Student: Which surface does the binder cover? The target is a heavy-metal-associated domain-containing protein from Candidatus Scalindua sp., and the binder is an antibody Fv, numbered sequentially along each chain.

Target: MLKQKNITVEITGMSCASCAQKIESAIGNAEGVSESIVNFATRKATVTGSVSAEEIHKIIEDLSYSVVKDEALAVSEESSSPS

Starting design: VH: QVQLQESGPGLVKPSETLSLTCTVSGGSIFEGNNAWGWIRQPPGKGLEWIGSISQSGTTYYNPSLKSRVTISVDTSKNQFSLKMNSMTAADTAVYYCARGPGHYQSGGRPYPKDNIPYWGQGTLVTVSS VL: QSALTQPPSVSGAPGQRVAISCTGSSAIDIADMLIHWYQQLPRTAPKLLIYGDSRRASGVPDRFSGSQSGTSASLVITGLQPEDEADYFCQSLDFSLNALVFGTGTKVTVL

Computed backbone of the complex, before any changes:
Amino acid sequence: MLKQKNITVEITGMSCASCAQKIESAIGNAEGVSESIVNFATRKATVTGSVSAEEIHKIIEDLSYSVVKDEALAVSEESSSPS
Amino acid sequence: QVQLQESGPGLVKPSETLSLTCTVSGGSIFEGNNAWGWIRQPPGKGLEWIGSISQSGTTYYNPSLKSRVTISVDTSKNQFSLKMNSMTAADTAVYYCARGPGHYQSGGRPYPKDNIPYWGQGTLVTVSS
Amino acid sequence: QSALTQPPSVSGAPGQRVAISCTGSSAIDIADMLIHWYQQLPRTAPKLLIYGDSRRASGVPDRFSGSQSGTSASLVITGLQPEDEADYFCQSLDFSLNALVFGTGTKVTVL
Repeated sequence: MLKQKNITVEITGMSCASCAQKIESAIGNAEGVSESIVNFATRKATVTGSVSAEEIHKIIEDLSYSVVKDEALAVSEESSSPS
Repeated sequence: QVQLQESGPGLVKPSETLSLTCTVSGGSIFEGNNAWGWIRQPPGKGLEWIGSISQSGTTYYNPSLKSRVTISVDTSKNQFSLKMNSMTAADTAVYYCARGPGHYQSGGRPYPKDNIPYWGQGTLVTVSS
Repeated sequence: QSALTQPPSVSGAPGQRVAISCTGSSAIDIADMLIHWYQQLPRTAPKLLIYGDSRRASGVPDRFSGSQSGTSASLVITGLQPEDEADYFCQSLDFSLNALVFGTGTKVTVL
């Protein structure tokens, strides 16, 4: 059986629900994606498939939105950054 | 690399049914999350999407054509087909088979993928008495 | 129901830049749509060039680029070459009809 990944990504820059639907569709169109859910209220994309997190990040960034770094890197950046 | 080839009659009489077949080579129509579709283009005019089918049998049809179109898959032959009833002169066109649009799930509902990366060569179908 | 409208033709000399617009009907804001672009050389099948507004399909040279700003999508060809003389179509999904729609098409002429 193909190995499926369940990847969650936090997105910044969404200003409306239609933005979430566009991102959801763009991710859903990618090769290897079987499920794509983008929740406007939580600002998270949940993606199932054989697609990499790197590809998902690129899709989001190509639409001019931003991705919060993965938790290990994001924790490092959050604690080292003057906020 | 996946390749697509249309086959079927080049001439259909008015009111009769068009039947076209697309043979897929270089890959299985069962593999991956793909859908298989038909697009047409009247000579010198634009492109019109007809419909698509997934390997599970989920179909999407152009609403303007839905009443007279059936798309099906023959898995044993690695083929998919178009039937279009009640042909008229307005249906004269080049007919393309294509891989895509596929489907993805969101909230338990299927949605079509909406780009079309692979096209057949096209076959001209003329509707004439 | 939405329609995607393109200029019927654009032209440029070799080496120049041409741009092709794709706009929705007055009832449809294309900012919510993913726009894909196809090149159709004479007597050939369409070929996917750009998908998801701006992403190049495999093997498409950098001189083709796509973008979208709120009211329209655009395909830009820089360094125009004679082999770019073709018809170009935008395409999207109409969510209300759950149907793929193509733009009206643009003939690019290389002078």

Tutor: It covers the target's helix from S18 to N29, the following loop and strand through N39, and a second helix around D62. The heavy chain's CDR-H3 meets the strand, the loop and the end of the first helix, while the light chain lies across both helices. All the structures and binding outcomes here come from computation, not measurement.

Student: Is the design with heavy Y104Q, heavy N115R and light L34H a stronger or weaker binder than the start?

Tutor: Far weaker, by prediction. At the start, heavy Y104 rests against the target's G28 and S36, light L34 against K22, S25 and A26, and heavy N115 only grazes N29. The variant has no reliable pose, so its contacts are unknown. Putting polar groups in place of two packing side chains may be costly, but no single replacement can be blamed.

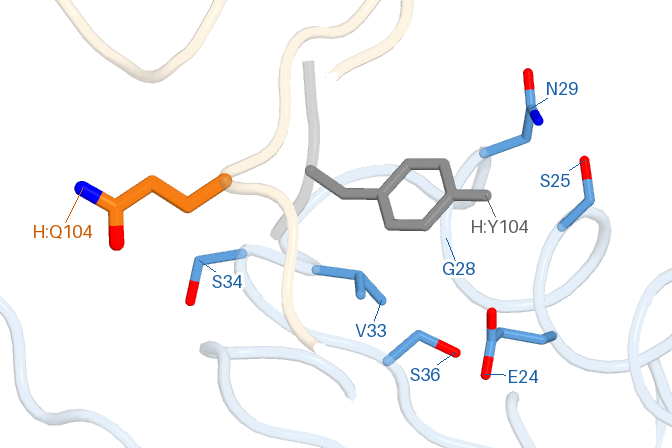
Heavy Y104Q laid onto the earlier pose near G28 and S36, with the old side chain gray, the new one orange and target residues blue. In every panel, a dashed line is a polar contact in that particular model; the description keeps to bonds found in a majority of the models.

Student: Do heavy D114S, heavy N115R and light S54Y reduce affinity for the target?

Tutor: No, predicted affinity rises greatly, and this design becomes the running best. Heavy S114 keeps the aspartate's backbone and side-chain hydrogen bonds to the target's N29. Heavy R115 reaches further than the asparagine, bonding to the backbone of N29 and forming a salt bridge with E31. Light Y54 leans on D62 and L63, where serine hardly reached D62.

CDR-L1 also adjusts: light M33 gains a backbone bond to K22, light L34 trades K22 and S25 for N29, and light D32 touches S18 without its former hydrogen bond. Removing an acid and adding a base near E31 plausibly helps, though the replacements arrive together.

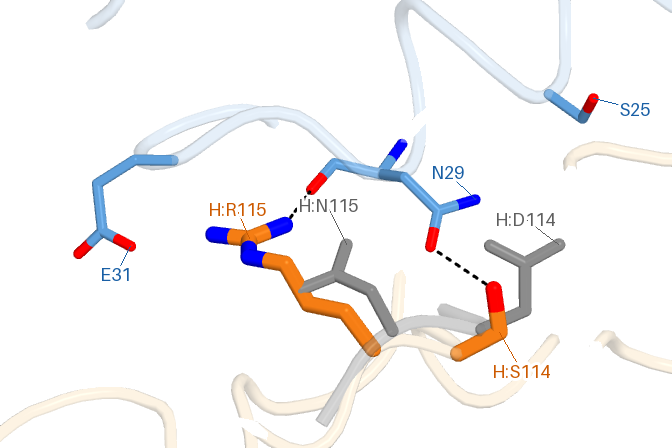
Heavy D114S and N115R beside the target's S25, N29 and E31.

Student: Do heavy S106H, G107K and K113T sacrifice binding strength?

Tutor: Yes, a great deal in the model. In the running best, heavy S106 hydrogen-bonds to the target's E24 and the backbone of S36, and heavy G107 skims I37. Heavy K113 lies along N29 and bonds to the backbone of A30 and V33. The variant cannot be placed with confidence. Histidine may be too bulky for the serine's spot, and threonine too short to do the lysine's job.

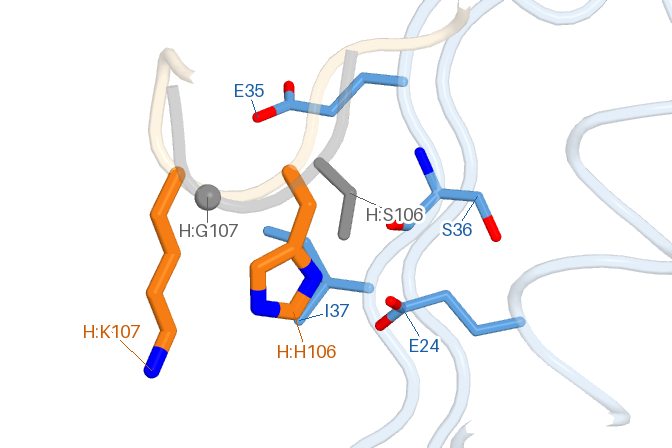
Heavy S106H and G107K near the target's E24, S36 and I37.

Student: With heavy Y104Q, heavy K113F and light F95N, is binding stronger or weaker than in the running best?

Tutor: It is predicted to be much weaker, with no trustworthy pose. The replacements remove aromatic rings that sit against the target's first helix, heavy Y104 at G28 and light F95 at S25. Phenylalanine's side chain also cannot donate the hydrogen bonds of heavy K113. Any of these could matter.

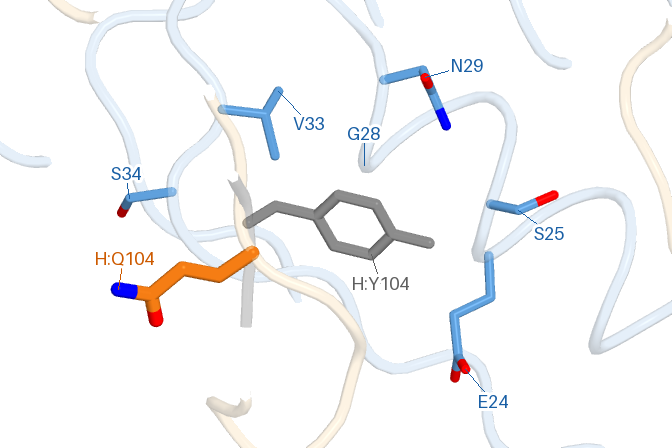
Heavy Y104Q laid onto the earlier pose, near the target's S25, G28 and N29.

Student: Does heavy S114Y alone reduce affinity?

Tutor: Yes, computed affinity falls sharply. Tyrosine keeps the backbone bond to the target's N29 but loses the side-chain one, and light F95 comes away from S25. Gains elsewhere, including heavy Y104 against S36 and heavy K113 against G28, do not compensate. I infer that this position suits a short side chain able to bond with N29.

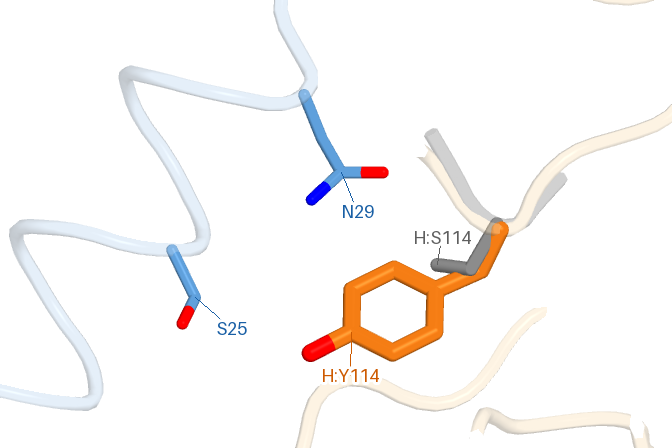
Heavy S114Y beside the target's S25 and N29.

Student: Is strength sacrificed with heavy Y104H, heavy S106A and light D32N?

Tutor: Yes, the predicted loss is large, and the binding arrangement is uncertain. Alanine lacks the hydroxyl that heavy S106 offers to the target's E24 and S36. Histidine puts a smaller, more polar ring by G28, and light D32, which touches S18, loses its charge. The missing hydroxyl is a plausible cause, but it is not isolated.

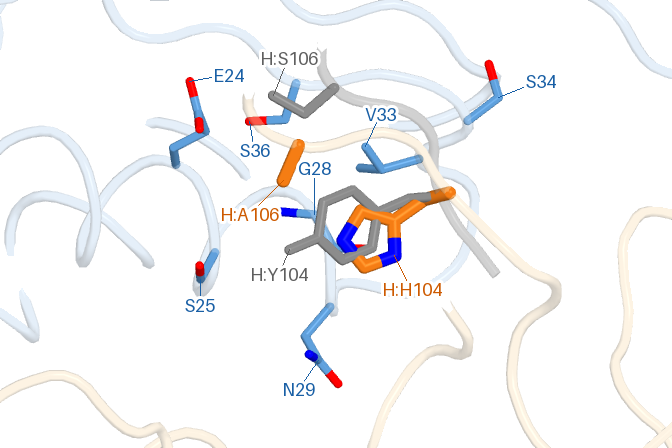
Heavy Y104H and S106A near the target's E24, G28 and S36.

Student: Is the heavy Q105K variant stronger or weaker than the running best?

Tutor: Neither: it is modelled as about on par, and glutamine stays. Both residues pair their backbone with that of the target's S34 and S36. Lysine gives up the glutamine's contact with E35 and forms no salt bridge there. The backbone pairing seems to matter more than the side chain.

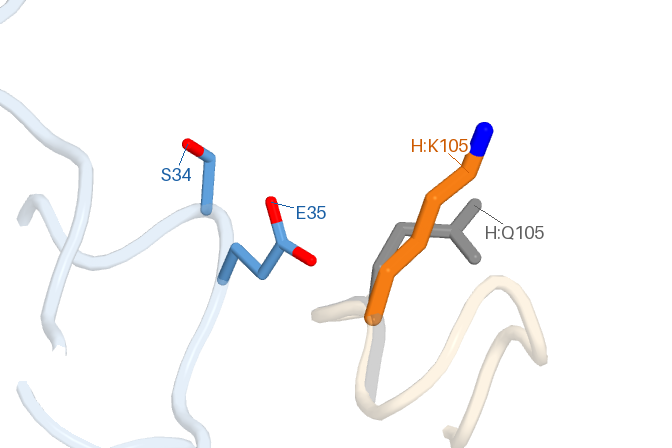
Heavy Q105K beside the target's S34 and E35.

Student: Do heavy Q105S, K113E and R115K lower affinity?

Tutor: Yes, expected affinity drops steeply, and no dependable pose emerges. Serine could in principle keep the strand pairing of heavy Q105. Glutamate at heavy 113, however, puts a negative charge where lysine donates hydrogen bonds to the backbone of the target's A30 and V33. Lysine at heavy 115 stays positive but may not bridge N29 and E31 as arginine does. The charge reversal is my main suspect, though unproven.

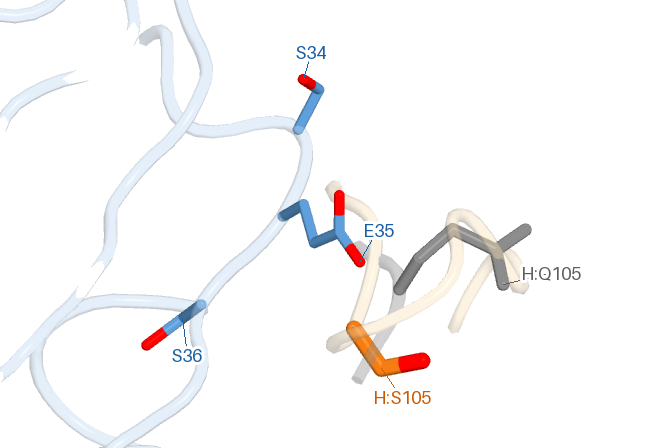
Heavy Q105S laid onto the earlier pose, by the target's S34, E35 and S36.

Student: Do heavy Y104H, light A31W and light L34Y cost binding strength?

Tutor: Yes, a lot, according to the prediction. In the running best, light A31 just brushes the target's K22, light L34 nestles against A26 and N29, and heavy Y104 covers G28. The large new rings in CDR-L1 might crowd the helix, but with no credible pose, and heavy 104 changed too, that remains a guess.

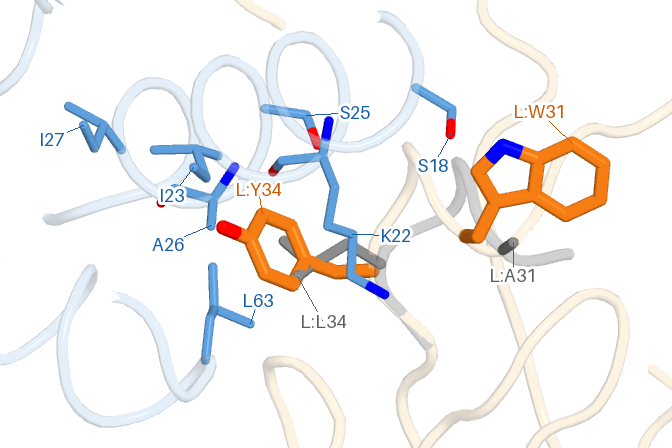
Light L34Y and A31W laid onto the earlier pose, near the target's K22, S25 and A26.

Student: Do heavy Q105R, light M33Y and light D53G make a stronger or weaker binder?

Tutor: A far weaker one in the model. Heavy R105 keeps the strand pairing, though not the E35 contact. The bigger change surrounds the target's K22, which loses its salt bridge with light D53, its backbone bond from light M33 and its hydrogen bond with the light framework's Q68. Light A31 picks up a backbone bond to K22, apparently too little in return. Since lysine is tolerated at heavy 105, the disrupted K22 network is the likelier cause.

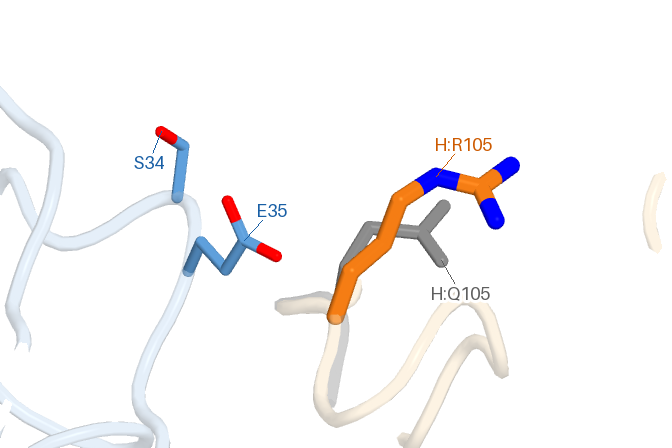
Heavy Q105R beside the target's S34 and E35.

Student: Does light L34F reduce affinity?

Tutor: Yes, predicted affinity decreases greatly. Leucine touches the target's A26 and N29, whereas phenylalanine touches S25 and A26. That modest shift does not explain so large a loss. Perhaps a rigid ring fits this helix face less well than a compact, branched side chain.

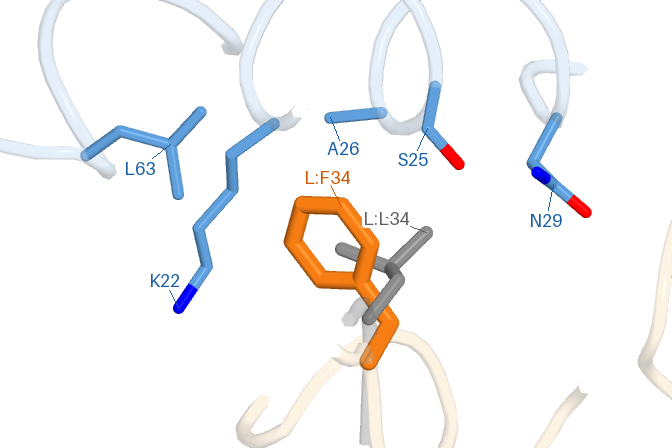
Light L34F near the target's S25, A26 and N29.

Student: Does light Y54G sacrifice strength?

Tutor: No, computed strength is roughly preserved, and the running best keeps its tyrosine. Glycine abandons the contacts with the target's D62 and L63 at little apparent cost. This suggests that the earlier large gain owes more to heavy D114S and N115R, although those two remain unseparated.

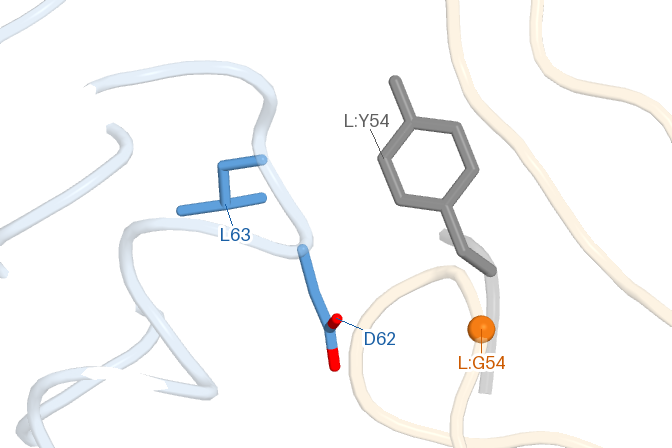
Light Y54G beside the target's D62 and L63.

Student: Is the design with heavy S114N, heavy R115L and light R55Y stronger or weaker?

Tutor: Much weaker, the model says. Heavy N114 retains only the backbone bond to the target's N29. Heavy L115 scarcely reaches N29 and loses the E31 salt bridge. Light Y55 touches and hydrogen-bonds to D62, but gives up the arginine's salt bridges with E55 and D62. It does remove a positive charge near the target's K58, and light Y54 gains a bond to the backbone of D62. Still, these acidic patches appear to prefer charged partners.

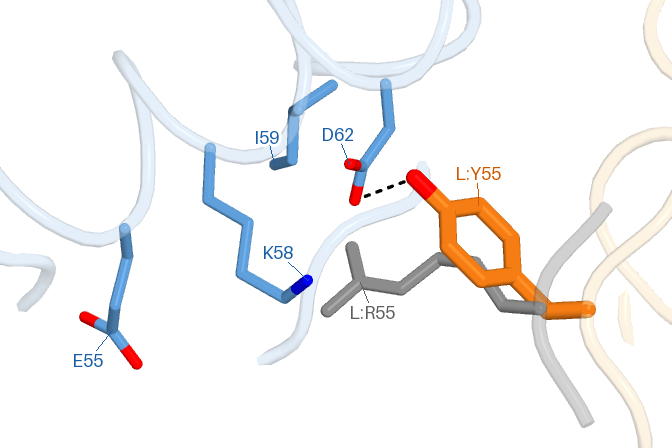
Light R55Y among the target's E55, K58, I59 and D62.

Student: Do heavy Y104W, heavy S114Q and light D32E reduce affinity?

Tutor: Yes, modelled affinity decreases, though less severely than in the other losses. Tryptophan spreads beyond the target's G28 to E24, S25 and S36. Heavy Q114 keeps the backbone bond to N29 and rests against it, but its side chain bonds to S25 instead. Light E32 touches S18 as the aspartate does. More contact is thus no guarantee of improvement. Losing the side-chain bond to N29 would fit the tyrosine and asparagine results at heavy 114, though the other replacements may contribute.

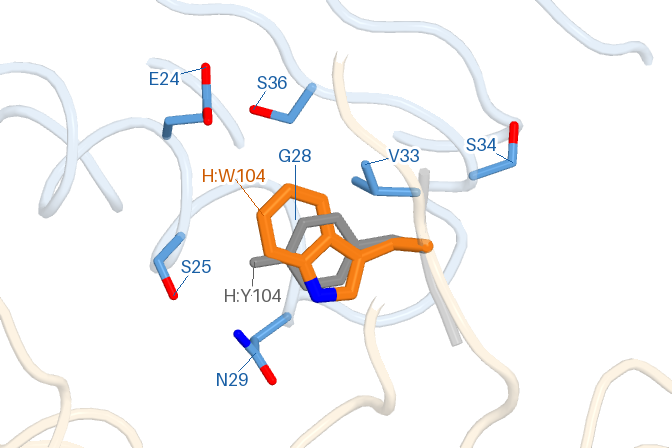
Heavy Y104W near the target's E24, S25, G28 and S36.

Student: Does heavy G107Y sacrifice strength?

Tutor: No, predicted strength improves, and this design becomes the running best. Glycine only skims the target's I37, while tyrosine lies against it and hydrogen-bonds to the backbone of V38. Light Y54 loses contact with L63, which already looked dispensable. The ring probably helps by covering a hydrophobic side chain and extending the hold along the strand.

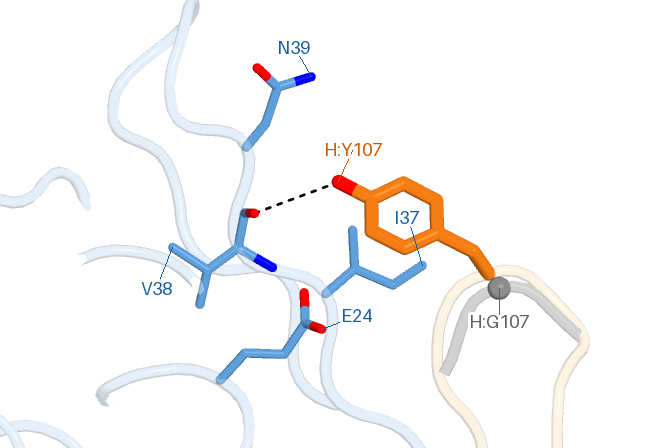
Heavy G107Y near the target's I37, V38 and N39.

Student: Which design is best overall?

Tutor: That one, carrying heavy G107Y, D114S and N115R and light S54Y. It is predicted to bind far better than the start, with a confidently modelled interface.

Final design: VH: QVQLQESGPGLVKPSETLSLTCTVSGGSIFEGNNAWGWIRQPPGKGLEWIGSISQSGTTYYNPSLKSRVTISVDTSKNQFSLKMNSMTAADTAVYYCARGPGHYQSYGRPYPKSRIPYWGQGTLVTVSS VL: QSALTQPPSVSGAPGQRVAISCTGSSAIDIADMLIHWYQQLPRTAPKLLIYGDYRRASGVPDRFSGSQSGTSASLVITGLQPEDEADYFCQSLDFSLNALVFGTGTKVTVL

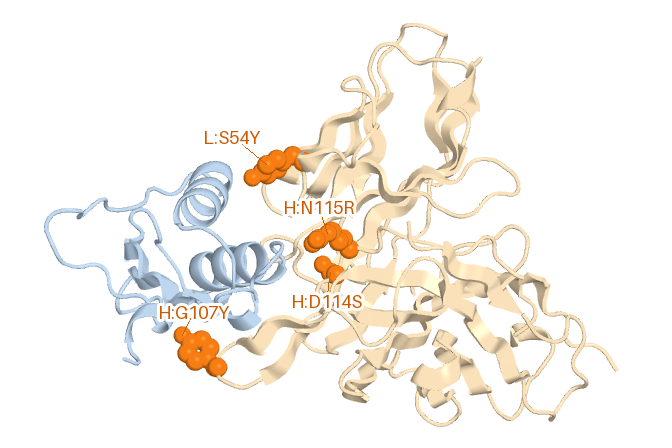
The final complex, with the target pale blue, the binder pale orange and side chains that differ from the start as orange spheres.

Student: What does this target want from a binder?

Tutor: The predictions favor a CDR-H3 that follows the strand and surrounds the target's N29. That means backbone pairing at heavy 105, tyrosine at heavy 107 for I37 and V38, a short hydrogen-bonding side chain at heavy 114, and arginine at heavy 115 for E31. They also favor keeping heavy Y104 over G28, the hydroxyl of heavy S106 by E24, and heavy K113 against the loop backbone, though these are only changed in groups.

On the light chain, they favor leucine at 34 and, again from grouped replacements, D53 opposite the target's K22 and R55 opposite E55 and D62. Light 54 and the side chain of heavy 105 have some latitude. Avoid bulky rings at heavy 114 and light 34, and be wary of trading salt bridges or well-placed hydrogen bonds for extra surface contact.